# Antibody Fv designs against ferrous iron transport protein A

The starting design was an antibody Fv facing ferrous iron transport protein A from Actinomycetes, possibly one domain of it. All structures and outcomes here are computed predictions, and none came from an assay.

Target: MSVPPPTRGGGPALHGPAPAEPFPADFLRAAEPGTRVVARHRVPGGFTDALGYLRWCDGTMCEIETRRGPVTVPLANVVAAKRVPEPPPRRAR

Starting design: VH: EVQLVESGGGLVQPGGSLRLSCAASGFTISDYAFDWVRQAPGKGLEWVADVDASSGKTIYNQRFKGRFTLSVDRSKNTLYLQMNSLRAEDTAVYYCARELGPNIGFDYWGQGTLVTVSS VL: DIQMTQSPSSLSASVGDRVTITCKASQDIVRYLAWYQQKPGKAPKLLIYSGELLQTGVPSRFSGSGSGTDFTLTISSLQPEDFATYYCQQLVDDPWTFGQGTKVEIK

Predicted structure:
Amino acid sequence: MSVPPPTRGGGPALHGPAPAEPFPADFLRAAEPGTRVVARHRVPGGFTDALGYLRWCDGTMCEIETRRGPVTVPLANVVAAKRVPEPPPRRAR
Amino acid sequence: EVQLVESGGGLVQPGGSLRLSCAASGFTISDYAFDWVRQAPGKGLEWVADVDASSGKTIYNQRFKGRFTLSVDRSKNTLYLQMNSLRAEDTAVYYCARELGPNIGFDYWGQGTLVTVSS
Amino acid sequence: DIQMTQSPSSLSASVGDRVTITCKASQDIVRYLAWYQQKPGKAPKLLIYSGELLQTGVPSRFSGSGSGTDFTLTISSLQPEDFATYYCQQLVDDPWTFGQGTKVEIK
């Protein structure tokens, strides 16, 4: 058994105008691939976020394509999740 | 100690090119991501591009589409920003900075190097 | 692009005053916001990251709060060395945009 390390992001909750999902694992299981999400998950040292595009989710794991590459997250470690708005559209020229 | 030192700035005519360098010391760049940020005289900060020095993957502010190229030389512990087709509005101090972590912010900055684009 | 709007653009305050600077994002940035201090002729210095976490070596009179779209930097007791321009930056969408800056001047 170990003492939990300090949190990095103000704890397990996600904030903002769109509330975090009440059942984050179920949200991730039900979300379509390509949905932009953030999943806050337990790691050694506290909590961290995976922010990006959901690639797949099975019953126990999901993979999120982040800015720095894919991250695989056990759903048992997810403490909060929500959809994140897409970037504003750009005009092509 | 951790240090980033930019160089390669100077006066260039519109349409010209410059290559900026960012030499790192006190650590090995391979485990970090780095960003270029610029600041026109008397103005605010503008993000230019970043690179993950381990993979070499780059992401650019699309405002600079095709004109700027960021690269890494791990053997020299140095990053480069190649700037082409320079315009007067590219006049700025150019900083390189090290990312503290993904989506977090920049904990070490160089002193900046001035680029002046004028005829 | 996400627009970051700081308020006020400038302020004057006395040593010892509590100073509050706000930063509003044009859409939800969760908590991916950094605050920087910049003195004339110098590079920016990171103060606060992830909206609320204090960077190593930054005095405890600096604090950050907020989430989502509305964020605040507070200086609890302004010191003479706190003359600077302060910038927020969102780190959720490319391009990683900065606010326009808030200049803090001592009366």

HC and LC mark the binder's heavy and light chains, and residues without either label belong to the target. Numbering runs sequentially along each chain.

The Fv sat against an arginine-rich surface. HC D50 formed salt bridges with target R67 and R68, HC E99 with R68, and LC D94 with R67, while HC I59 and LC W96 packed against R67. LC D93 paired with target R36, and LC D28 with K82. LC Y32 lay over target D49 and L51, and nearby LC residues rested along the proline-rich stretch from V84 to P88.

Each design was compared with the baseline, the best design up to that point.

## 1. LC E52->D

LC E52->D left predicted affinity essentially unchanged, and the baseline stayed. Neither acid at this CDR-L2 position held a steady contact, so shortening the side chain probably had little to disturb. Elsewhere, HC A33 came against target R68.

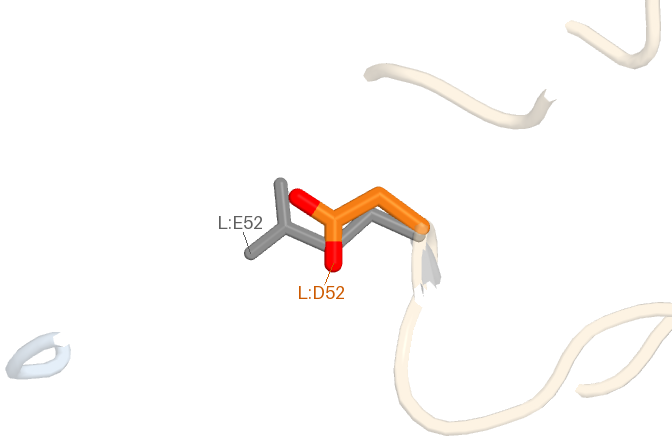
LC E52->D, with the old binder laid onto the new pose and the old side chain gray and the new orange; target residues, blue in close-ups, are too distant to appear. Only one of the repeated predictions is pictured each time, with dashes for its possible hydrogen bonds; the text goes by what most predictions agree on, which may be fewer bonds.

## 2. HC I59->V

HC I59->V was about level with the baseline by the score and was not kept. Valine in CDR-H2 packed against target R67 as isoleucine had, suggesting that the extra carbon was dispensable. The pose shifted, and LC D28 lost its salt bridge with K82 at no evident net cost.

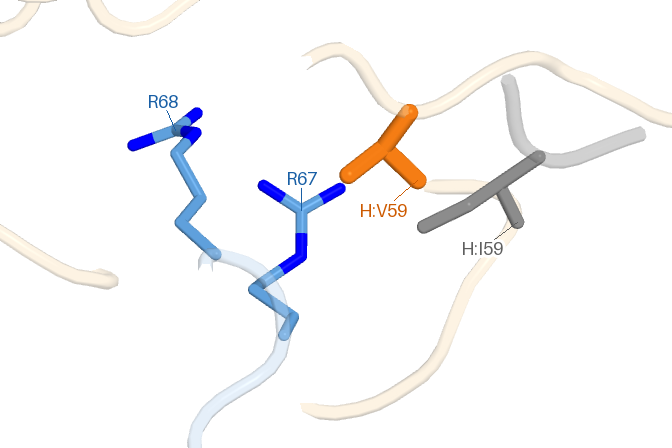
HC I59->V beside target R67 and R68.

## 3. HC P102->T + LC V92->L

HC P102->T + LC V92->L produced a predicted gain and became the baseline. In CDR-H3, proline had made no steady contact, whereas threonine packed against target R67 and R68. In CDR-L3, leucine kept valine's backbone hydrogen bond to R36 and also reached R36, L51 and V84 with its longer nonpolar side chain.

The pose moved, bringing HC D52 against R68, HC N103 against L51 and LC D93 against P88. LC D28 lost its K82 salt bridge, and LC Y32 its packing on D49. Broader packing plausibly explained the gain, but neither edit could be credited alone.

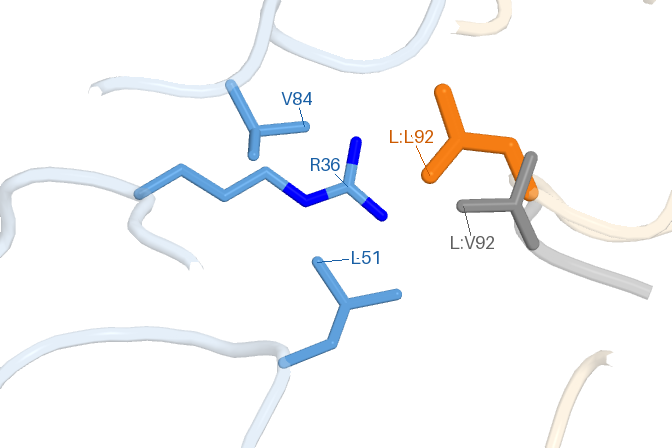
LC V92->L with target R36, L51 and V84.

## 4. LC D93->W + LC D94->W

LC D93->W + LC D94->W was predicted to destabilize the complex severely and was discarded. These CDR-L3 aspartates had formed salt bridges with target R36 and R67, respectively. The double tryptophan design could not be placed reliably, leaving its contacts unknown. Lost charge pairing and added bulk were both plausible causes.

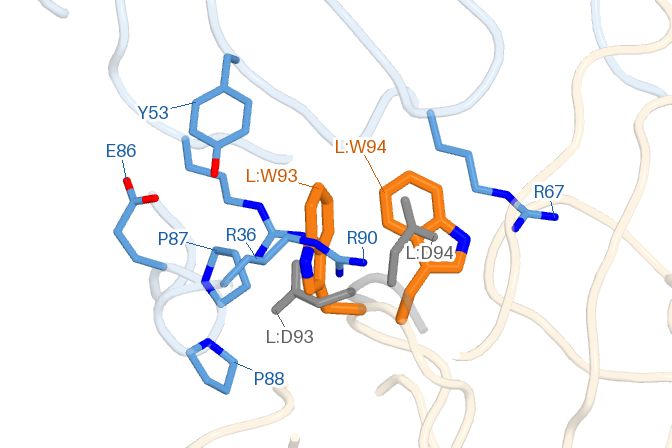
LC D93->W + LC D94->W with target residues including R36, R67, P87 and P88.

## 5. LC W96->D

Predicted affinity decreased with LC W96->D, so tryptophan stayed. Its ring in CDR-L3 had packed against target R67, which aspartate only grazed, forming no salt bridge. HC N103 also lost its packing on L51. With acids already serving R67, a broad surface to lie against was probably worth more than another negative charge.

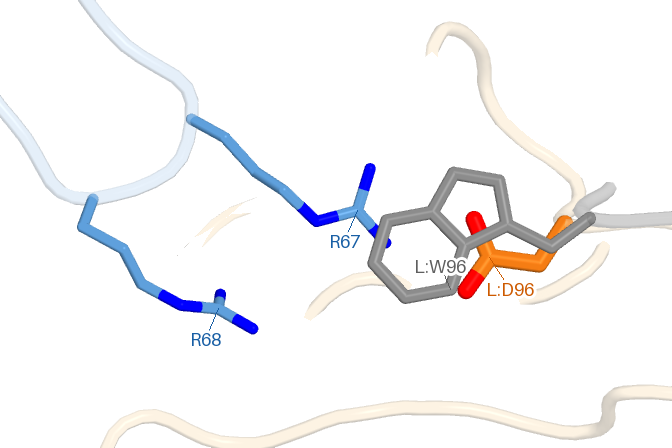
LC W96->D near target R67 and R68.

## 6. LC Y32->I

With LC Y32->I, predicted affinity increased, and this design became the baseline. The CDR-L1 tyrosine had packed on target L51, while isoleucine only brushed V38, D49 and L51, so its own contacts did not explain the gain.

Removing the ring may instead have let the Fv settle differently. In the shifted pose, HC A33 packed against R68 and HC I104 against D49, and CDR-L2 lay along R40 and F47. The gain came even though LC R31 approached the like-charged R40, and LC I2 and LC Q27 lost their contacts in the E86 to P88 stretch.

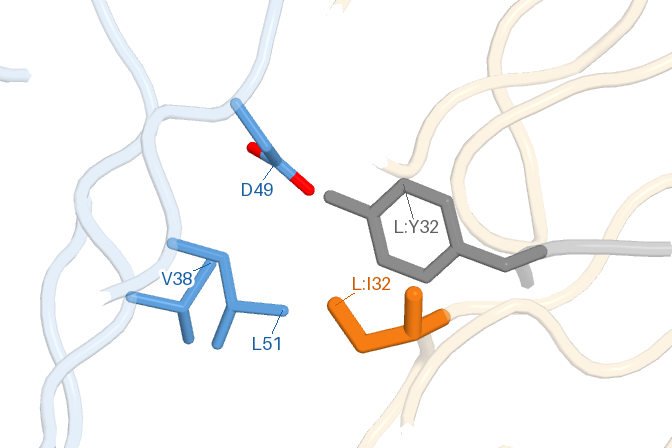
LC Y32->I with target V38, D49 and L51.

## 7. LC L53->V + LC L91->F

A large predicted loss followed LC L53->V + LC L91->F, and neither edit was kept. LC L53 in CDR-L2 had packed on target R40 and F47, and LC L91 in CDR-L3 had lightly touched L51. The pose shifted, and neither replacement held a steady contact. Valine may have been too short, or phenylalanine too bulky to preserve the loop's shape.

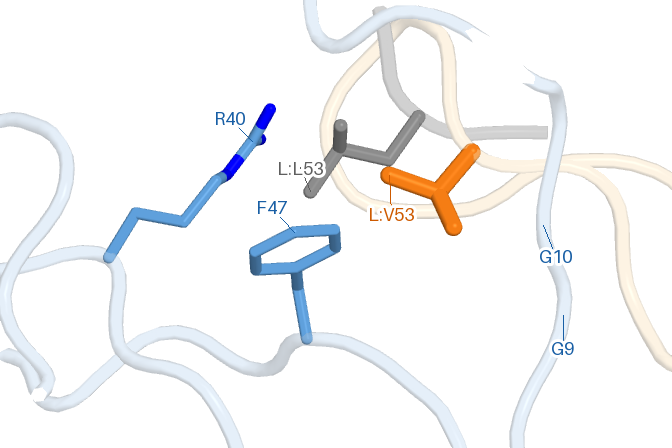
LC L53->V with target residues including R40 and F47.

## 8. LC S50->R + LC L53->M

LC S50->R + LC L53->M was inferior by the score and was dropped. The CDR-L2 serine had hydrogen-bonded to target D49 and, through the backbone, to R40. Arginine formed a salt bridge with D49 but lost the R40 bond, while methionine left R40 and F47 and merely brushed A13. As the pose moved, HC T102 came off R67 and HC I104 off D49. The new charge pair apparently could not offset these losses.

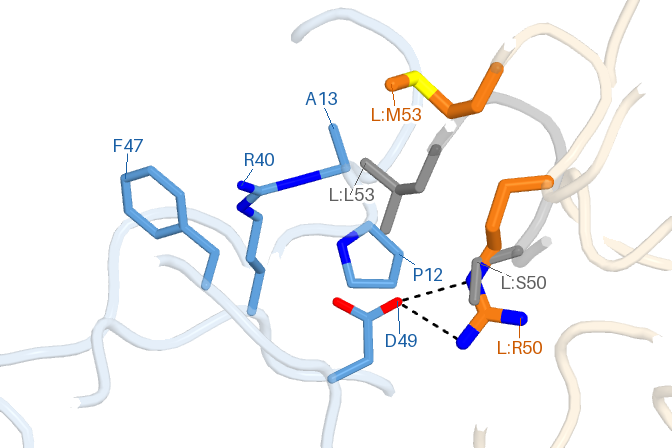
LC S50->R + LC L53->M with target A13, R40, F47 and D49.

## 9. HC T102->K

HC T102->K sharply decreased predicted affinity, and threonine remained. Packing against target R67 and R68 gave way to a backbone hydrogen bond with T48, and the altered pose also took HC A33 off R68 and HC I104 off D49. A long, positive side chain probably fitted poorly beside two arginines.

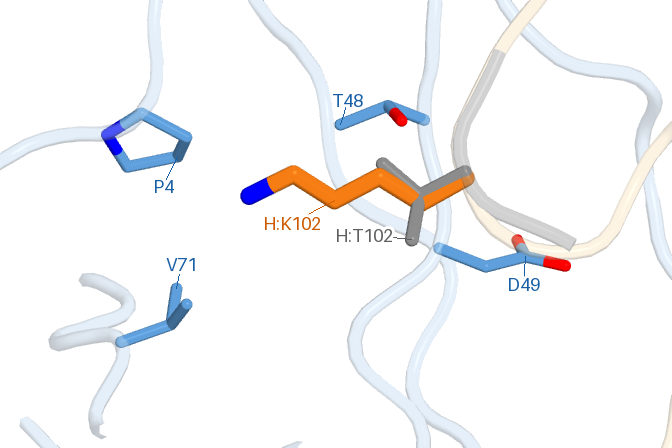
HC T102->K, with the old binder laid onto the new pose, near target residues including T48 and D49.

## 10. HC T102->E

HC T102->E gave a predicted loss and was also set aside. Glutamate only skimmed target R8, D49, T66 and R68, making no salt bridge, and the pose shifted HC A33 away from R68. Since both charges fared worse than threonine, the site seemed to prefer a compact, neutral side chain, with positive charge the more costly.

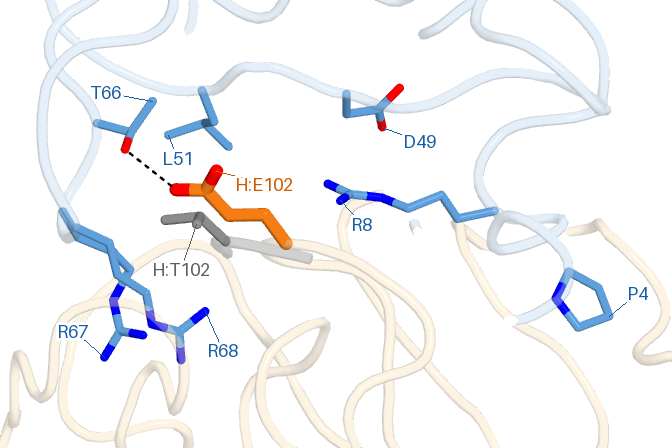
HC T102->E with target residues including D49, T66, R67 and R68.

## 11. LC L91->M + LC D93->S

LC L91->M + LC D93->S was far inferior by the score, leaving the baseline in place. Serine still packed on target P87 but could not replace the salt bridge with R36. Methionine made no steady contact, and LC L92 lost its packing on L51. LC D94 found a salt bridge with R90 in the new pose, which did not rescue the design. The missing R36 pairing was a likely cause, though the LC L91 edit may have contributed.

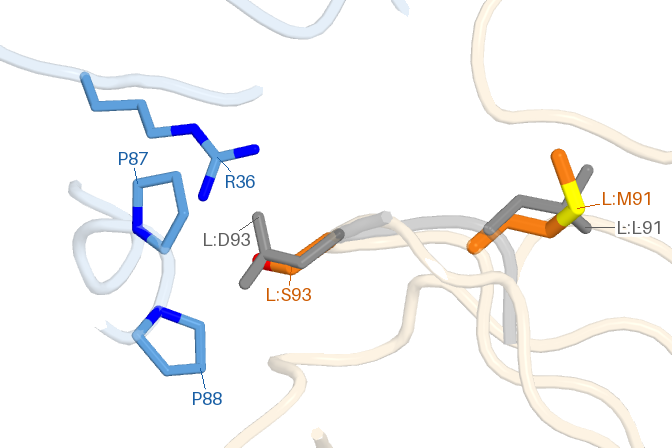
LC L91->M + LC D93->S with target R36, P87 and P88.

## 12. LC T56->I

LC T56->I brought neither a predicted gain nor a loss and was not carried forward. This CDR-L2 position made no steady contact with either side chain, so the added nonpolar surface apparently had nothing to pack against.

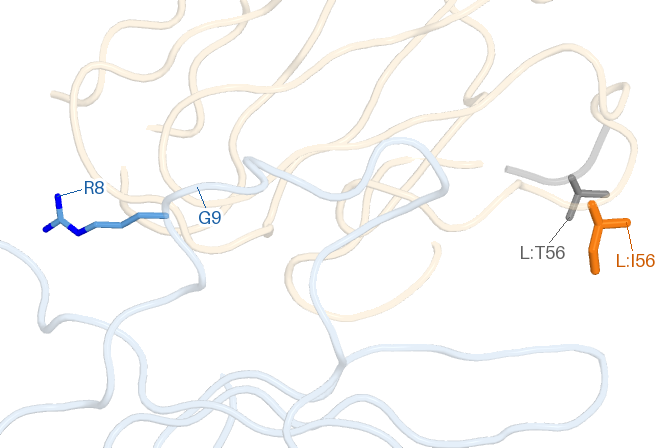
LC T56->I with target R8 and G9.

## 13. LC L92->I

Predicted affinity held roughly steady with LC L92->I, and the baseline kept leucine. In a shifted pose, isoleucine retained the backbone hydrogen bond to target R36 and the packing on V84, but no longer packed on R36 or L51. Those two leucine contacts therefore seemed less important than the ones preserved.

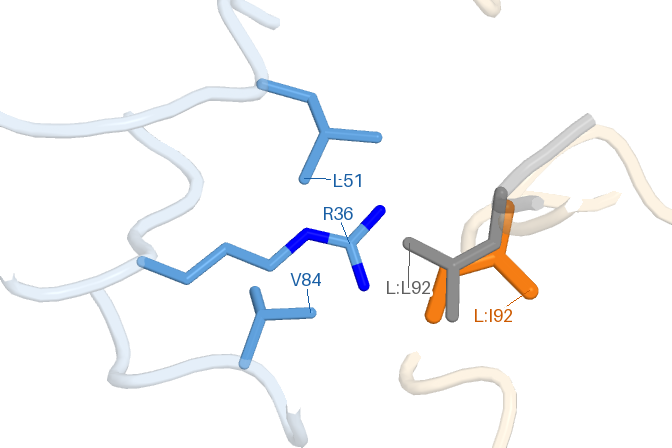
LC L92->I with target R36, L51 and V84.

## 14. LC D93->W + LC D94->T

LC D93->W + LC D94->T was predicted to destabilize the complex greatly and was discarded. Tryptophan spread over target E86, P87 and P88, threonine made no steady contact, and the salt bridges with R36 and R67 both vanished. The pose change also pulled HC I59 off R67 and LC L92 off L51. Packing on prolines appeared a poor substitute for pairing with arginines.

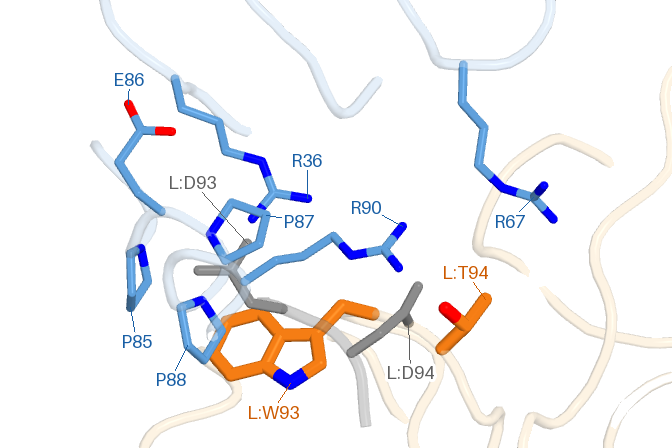
LC D93->W + LC D94->T with target residues including R36, R67, E86, P87 and P88.

## 15. LC L53->Y + LC L54->M

LC L53->Y + LC L54->M led to a predicted loss, and the baseline stood. Tyrosine hydrogen-bonded to target R40 and packed on H15, giving up leucine's packing on R40 and F47. LC position 54 had no steady contact before or after. The shifted pose cost LC R31 its salt bridge with D49. All three replacements of LC L53 lost the F47 contact, hinting that leucine fitted best, although none was tested alone.

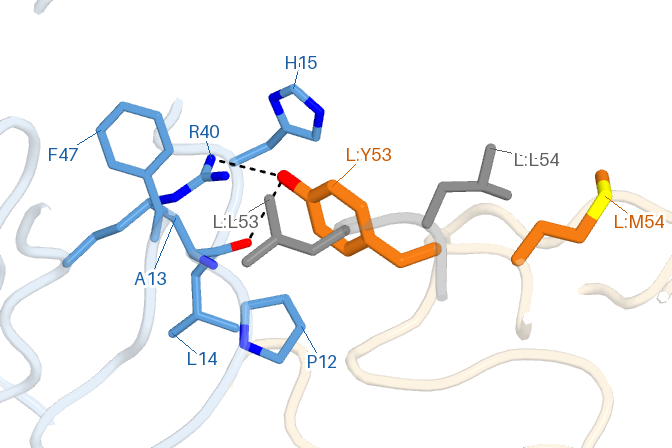
LC L53->Y + LC L54->M with target residues including H15, R40 and F47.

## The best design

Design 6 was the best overall, carrying HC P102->T + LC V92->L + LC Y32->I. It was far superior to the start by the score, with a confidently predicted interface.

Final design: VH: EVQLVESGGGLVQPGGSLRLSCAASGFTISDYAFDWVRQAPGKGLEWVADVDASSGKTIYNQRFKGRFTLSVDRSKNTLYLQMNSLRAEDTAVYYCARELGTNIGFDYWGQGTLVTVSS VL: DIQMTQSPSSLSASVGDRVTITCKASQDIVRILAWYQQKPGKAPKLLIYSGELLQTGVPSRFSGSGSGTDFTLTISSLQPEDFATYYCQQLLDDPWTFGQGTKVEIK

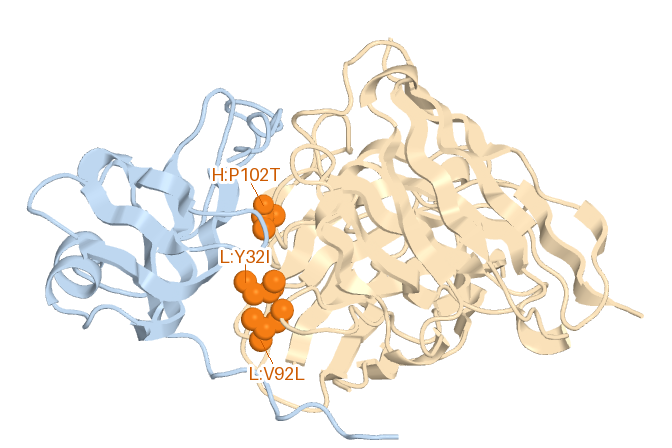
The final complex, with the target pale blue, the binder pale orange and side chains that differ from the start as orange spheres.

## What this target wants from a binder

The predictions favored acids and packing together around the target's arginines. At R67 and R68, that meant salt bridges from HC D50, HC E99 and LC D94, a broad ring at LC 96, a compact neutral residue at HC 102, and isoleucine or valine at HC 59. The two HC acids were never varied. At R36, it meant LC D93 and a backbone hydrogen bond from LC 92, where leucine or isoleucine also covered V84.

Along the target's strands, the predictions preferred isoleucine to tyrosine at LC 32. In the resulting pose, LC L53 lay on R40 and F47, LC S50 and LC R31 engaged D49, and LC E52, idle at the start, paired with R40.

They disfavored a charge at HC 102 and an acid in place of LC W96. Every design that replaced LC D93 or LC L91 suffered a large predicted loss, though always alongside a second edit. Added charge or bulk did not pay when it displaced contacts that already fitted.